Engineer: The site on this actinomycete holo-[acyl-carrier-protein] synthase mixes greasy side chains with charged ones, so a binder has to cover the former without stranding the latter. I have a 70-residue minibinder to start from.

Target: MLPPSLRPLRERGAGRSSPDGPAPPPLWVRTGMDLAEVSRVEELMTSQPELRERVFTARELAYCYRRKHIGEHLAGRWAAKEAVLKTLGTGMGPHMEWTDIEVVNDRAGRPRVRLYGEVEAVAKALGMHYIDLSLSHSGGLAVAHAVMVCLPTAPHPQAAPTTPTTEGEQGHEA

Starting binder: SLEKLKEKARFALLVARLSGGGLSFDENDIKLTDTKIDGEDVTFTYSFPEANIIVTVFKDGSVDVKRIDK

Modelled complex:
């Protein structure tokens, strides 16, 4: 039997032992995932070159077209843009551009996402604190998974004041 | 103008082809078969051998794309 000094401290109410301390703010997660066919993306970008600049930023194109497997990198970025939109739950809204979602590799080569314009504005209104991304490809498919970590935000000005949904905490706006 | 809305709809159609498990079509086979104006919204129907693709351009500038199998 372990001596008491070696037992886990969880049994002694570690953490919020103060009865009057503020509770930590709630956080929640929004996710999105998408698959893209590598050959489809590569074919379309070849046959419709004007589509390149309307979907991808100059930085994204410069990165992708320097890679050995151009189609895989383009398809991964496309899947990432769709995955990010799914975290918003809105689809392409008014004044959103595909270039408002940009994938940039950091110095370690890890893909990171940047948001601009209306996409950024909507994400912030949803309480976005952080968004991250993972990409993979295999078997002619590219997959992207986006995770948005949200925190409570001040009431949005255009969201008219509403009475919170009643006693059940159900449907209350975050 | 209607021509700007058609351009927007065609772009949305081409972008829809990028989705995984999405449409397979040749851009030379794009056939606009119907245009419907419903109030301030405009709906374009593109016909393909196995499906119709319905593109709606809303007043606020948002776009919806649906596939309806034949």

Analyst: Every structure and outcome here is computed rather than measured. The site is mostly helical. The binder's first helix lays Phe11, Leu14, Val15 and Leu18 against a patch formed by the target's Val41, Leu44, Leu51, Trp78 and Trp98, with Arg40, Glu43, Arg54 and Glu82 nearby. Each variant is compared with the working design, the best so far.

Engineer: Is the Gly20Phe variant a stronger binder than the starting design?

Analyst: No, it is predicted to be weaker. The binder's loop glycine grazes the target's Leu35, whereas phenylalanine only brushes Arg40. Binder Phe25 gains packing, but hydrogen bonds to the target's Arg40 and Trp78 disappear, suggesting that the ring disturbs the fit.

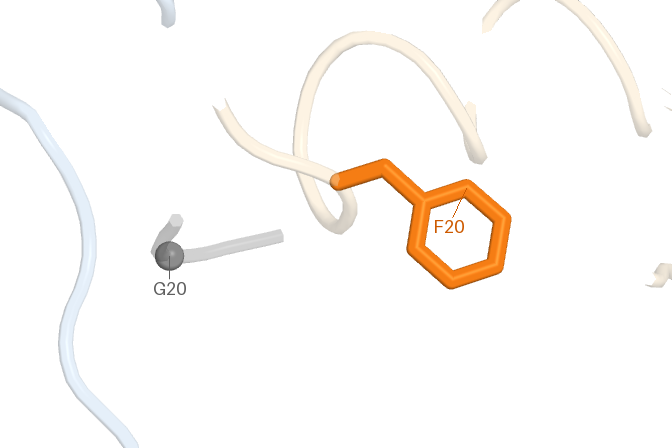
Gly20Phe, with the old binder laid onto the new pose and no target residue near enough to draw; close-ups show old side chains gray, new ones orange and target residues blue. Here and below, any dashes link polar atoms that lie close in one sampled model; a bond that most other predictions lack is treated as absent in the text.

Engineer: How would Gly20Asp change the interaction?

Analyst: It likely wouldn't, by the prediction. Aspartate sits near the like charge of the target's Asp34, and one hydrogen bond to Arg40 replaces another. Glycine is apparently not essential here, but it stays.

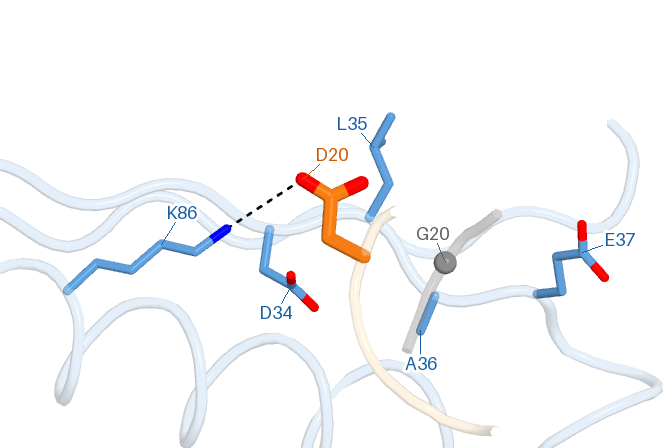
Gly20Asp with target Asp34, Leu35, Glu37 and Lys86.

Engineer: What happens to affinity with Leu14Ile?

Analyst: Predicted affinity falls. Leucine nestles against the target's Leu44, Gln48 and Leu51, while the variant cannot be placed reliably. Isoleucine branches closer to the backbone, which may suit this helical position less well.

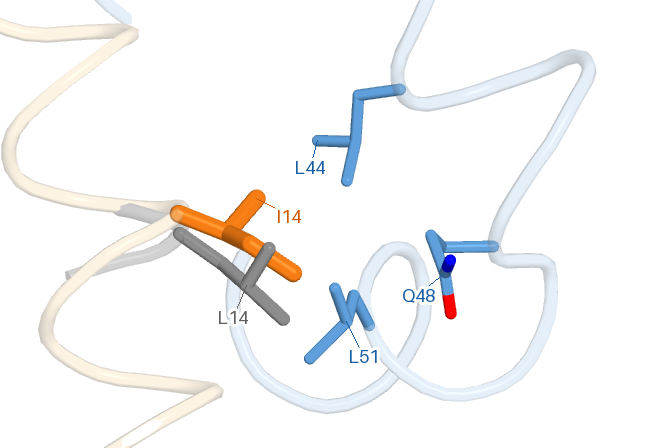
Leu14Ile with target Leu44, Gln48 and Leu51.

Engineer: What does Ser24Val do?

Analyst: It leaves modelled binding as is. The loop serine's hydrogen bond to the target's Arg40 gives way to a glancing contact, so that bond seems to be worth little.

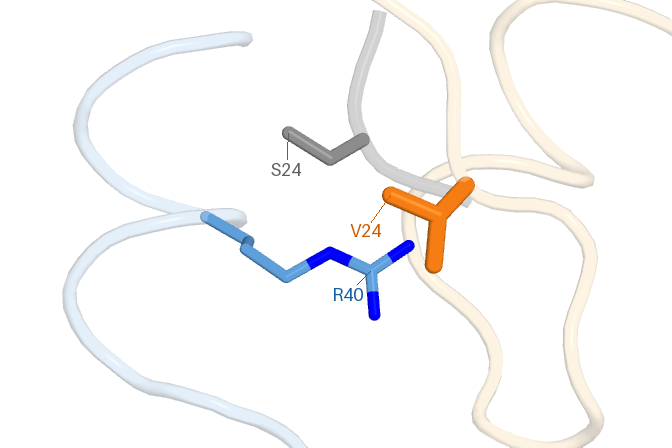
Ser24Val with target Arg40.

Engineer: Should Leu18Glu be avoided?

Analyst: Yes, predicted binding drops sharply. Leucine rests on the target's Val41, Leu44 and Trp78, and with glutamate no dependable pose emerges. Burying a charge among those nonpolar groups would probably cost it its water with nothing in return.

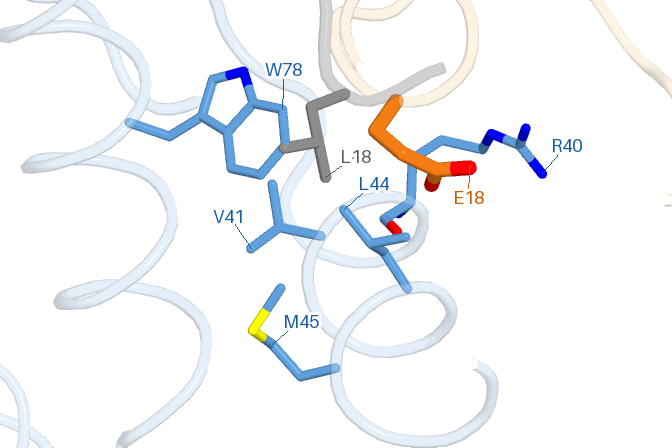
Leu18Glu with target Val41, Leu44, Met45 and Trp78.

Engineer: How's binding affected by Glu7Asp?

Analyst: Positively, in the prediction. On the first helix, glutamate hardly reaches the target's Arg54, but aspartate forms a salt bridge with it. The shorter side chain seems to position the same charge better, although contacts shift elsewhere too. This becomes the working design.

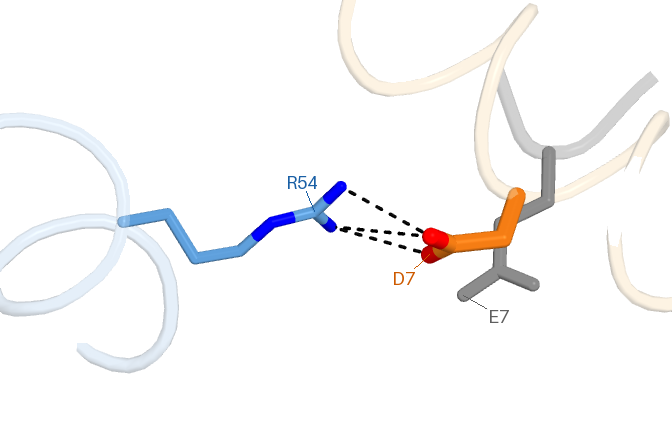
Glu7Asp with target Arg54.

Engineer: Does adding Glu27Asp make a stronger binder?

Analyst: No, the two are predicted to be equivalent. The loop glutamate hydrogen-bonds to the target's Ser47 and lies against Gln48, while aspartate only skims both. Gains and losses along the binder's helix may even things out.

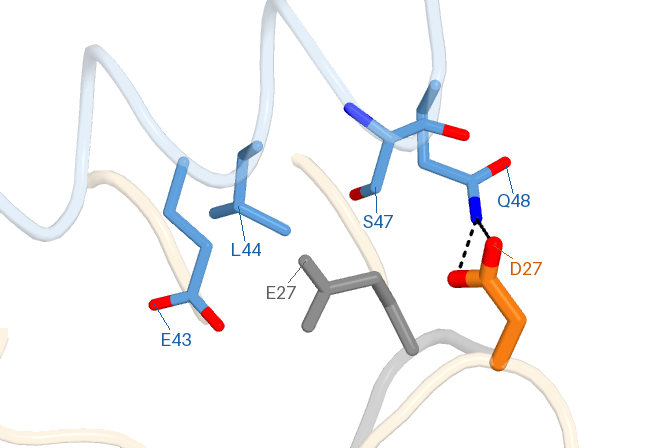
Glu27Asp with target Ser47 and Gln48.

Engineer: How would Leu18Ile change the interaction?

Analyst: It is expected to weaken it. Isoleucine meets the same target residues, Val41, Leu44 and Trp78, though binder Ser19 loses a backbone hydrogen bond to Arg40. The contacts explain little; I infer that shape matters here as well as greasiness.

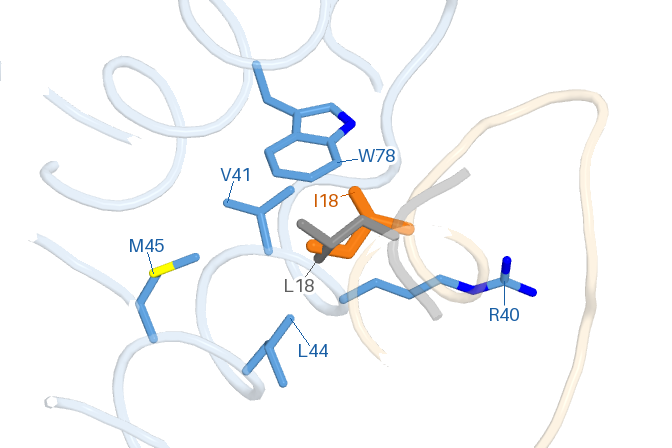
Leu18Ile with target Val41, Leu44 and Trp78.

Engineer: What happens to affinity when Glu27His is introduced?

Analyst: Computed affinity holds steady. Histidine keeps the hydrogen bond to the target's Ser47 and extends its packing to Glu43 and Leu44. Neither a negative charge nor extra contact seems decisive here, and glutamate stays.

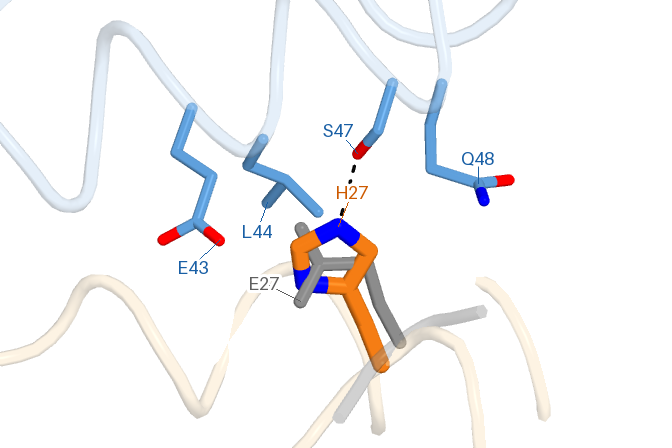
Glu27His with target Glu43, Leu44, Ser47 and Gln48.

Engineer: Briefly, how does Arg17Phe change binding?

Analyst: It boosts predicted binding. The helix arginine has a salt bridge to the target's Glu43 and a backbone hydrogen bond to Arg40. Phenylalanine gives up both and settles on Leu44. Covering that nonpolar surface plausibly outweighs an exposed ion pair, and it removes a positive charge near Arg40. The working design now carries Glu7Asp+Arg17Phe.

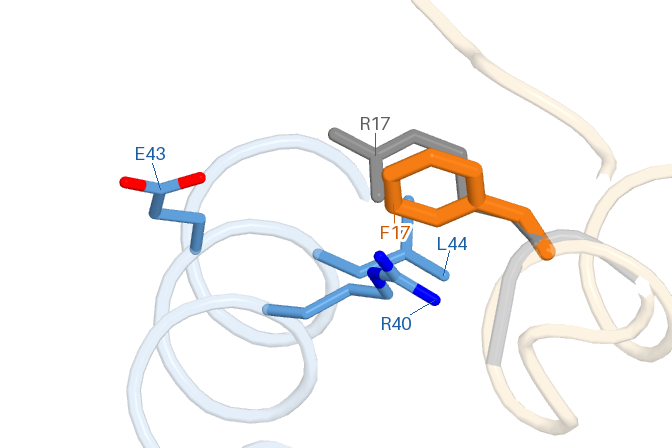
Arg17Phe with target Arg40, Glu43 and Leu44.

Engineer: Is Arg10Tyr one to avoid?

Analyst: Yes, modelled binding drops. This helix arginine hydrogen-bonds to the target's Gln48, which tyrosine scarcely touches. Binder Leu18 gains contact with Leu51, but that apparently doesn't make up for the lost bond.

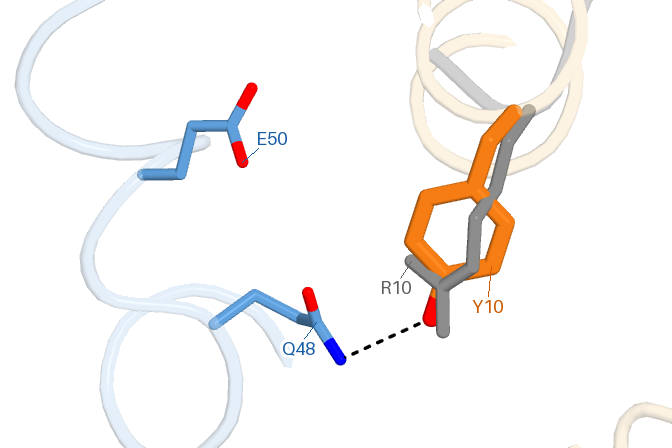
Arg10Tyr with target Gln48 and Glu50.

Engineer: How's binding affected by Leu18Val?

Analyst: Negatively, as modelled. Leucine now spans the target's Val41, Leu44, Met45 and Trp78. Valine keeps only Leu44 and Trp78, and the backbone hydrogen bond to Trp78 goes, though others form to Arg40. Together with the isoleucine result, this suggests that the patch favors leucine's reach and branching.

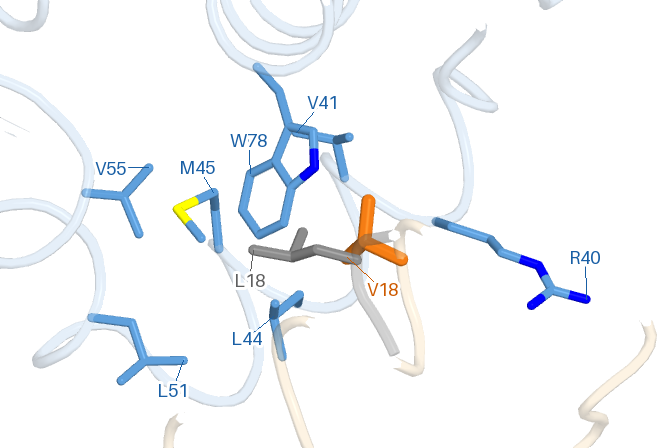
Leu18Val with target Val41, Leu44, Met45 and Trp78.

Engineer: Is Val15Ala stronger than the working design?

Analyst: No, it is predicted to be far weaker. Valine sits against the target's Trp78 and Trp98, and the alanine variant has no trustworthy placement. A lone methyl group probably leaves a gap beside those rings.

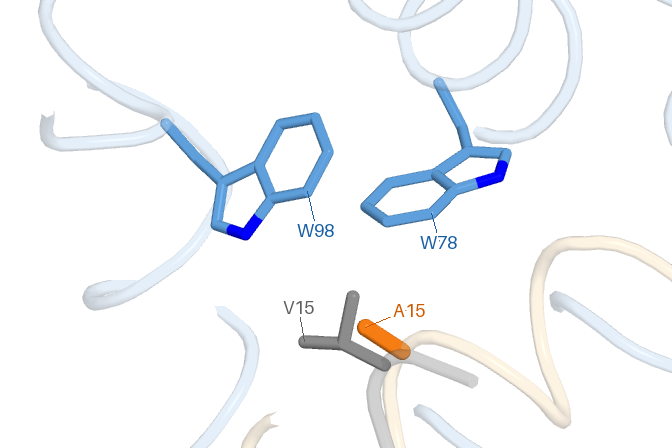
Val15Ala with target Trp78 and Trp98.

Engineer: What would Leu14Ala do to the interaction?

Analyst: It would weaken it, according to the prediction. Leucine's packing on the target's Gln48 and Leu51 dwindles to faint contact with Leu44 and Leu51, and the binder's hydrogen bonds from Arg10 to Gln48 and Glu27 to Ser47 vanish. Since isoleucine also falls short, both size and shape appear to count.

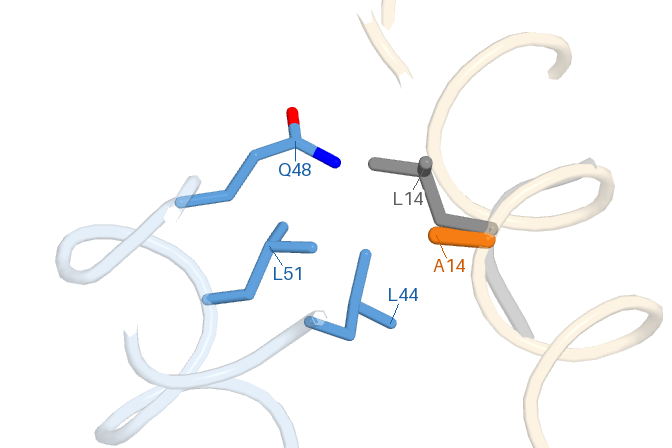
Leu14Ala with target Leu44, Gln48 and Leu51.

Engineer: What happens to affinity with Ser19Tyr?

Analyst: Predicted affinity falls steeply. The helix serine hydrogen-bonds to the target's Glu82, whereas the tyrosine variant's pose is uncertain. Tyrosine also has a hydroxyl, but on a ring that may be too bulky for this spot.

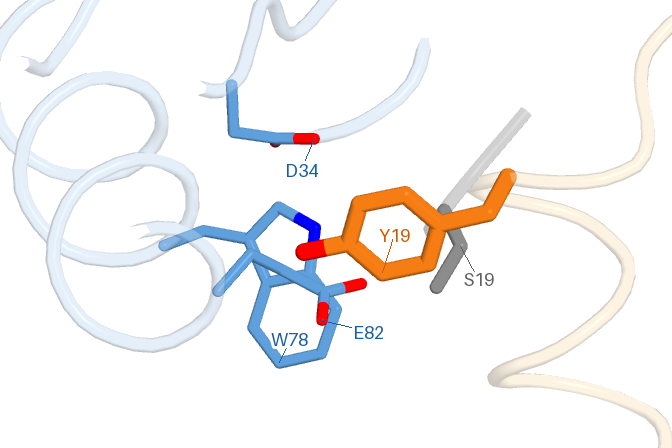
Ser19Tyr, laid onto the earlier design's pose, with target Asp34, Trp78 and Glu82.

Engineer: In short, how does Leu23Phe change binding?

Analyst: It boosts computed binding and is carried forward. Neither side chain at this loop position touches the target consistently, so direct contacts don't explain the gain. Binder Leu18 picks up packing on the target's Leu51, and Glu27 a backbone hydrogen bond to Gln48, so the ring may act indirectly by settling the loop.

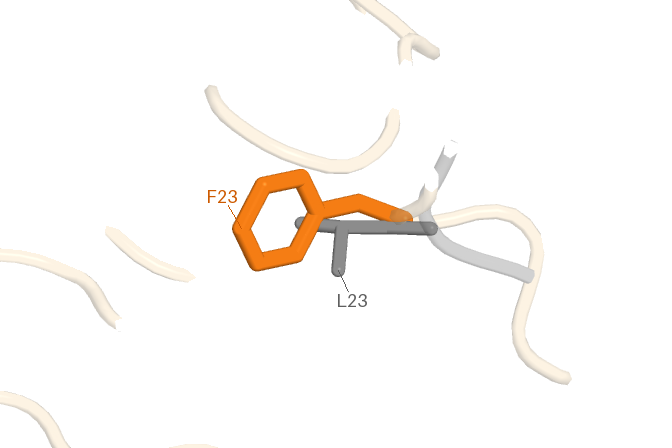
Leu23Phe, with no target residue near enough to draw.

Engineer: Which design comes out best overall?

Analyst: Glu7Asp+Arg17Phe+Leu23Phe, which is predicted to bind far better than the starting design and has a confidently modelled interface.

Final binder: SLEKLKDKARFALLVAFLSGGGFSFDENDIKLTDTKIDGEDVTFTYSFPEANIIVTVFKDGSVDVKRIDK

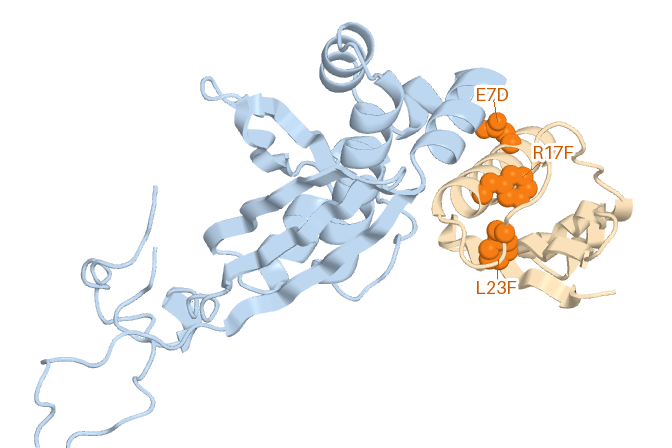
The final complex, with the target pale blue, the binder pale orange and side chains that differ from the start as orange spheres.

Engineer: So what does this target want from a binder?

Analyst: The predictions favor a closely fitted nonpolar helix face. That means binder Leu14 against the target's Gln48 and Leu51, Val15 against Trp78 and Trp98, Phe17 on Leu44, and Leu18 across Val41, Leu44, Met45, Leu51 and Trp78. Binder Phe11 also packs extensively, though no variant tests it.

Around that face, they favor polar side chains of the right length: binder Asp7 for the target's Arg54, Arg10 for Gln48 and a small Ser19 for Glu82. In the binder's loop, phenylalanine is preferred to leucine at 23, while 24 and 27 tolerate the substitutions tried without gaining from them.

The predictions argue against charge at binder position 18, smaller or beta-branched replacements for either core leucine, trimming Val15, and aromatic rings at 10, 19 or 20.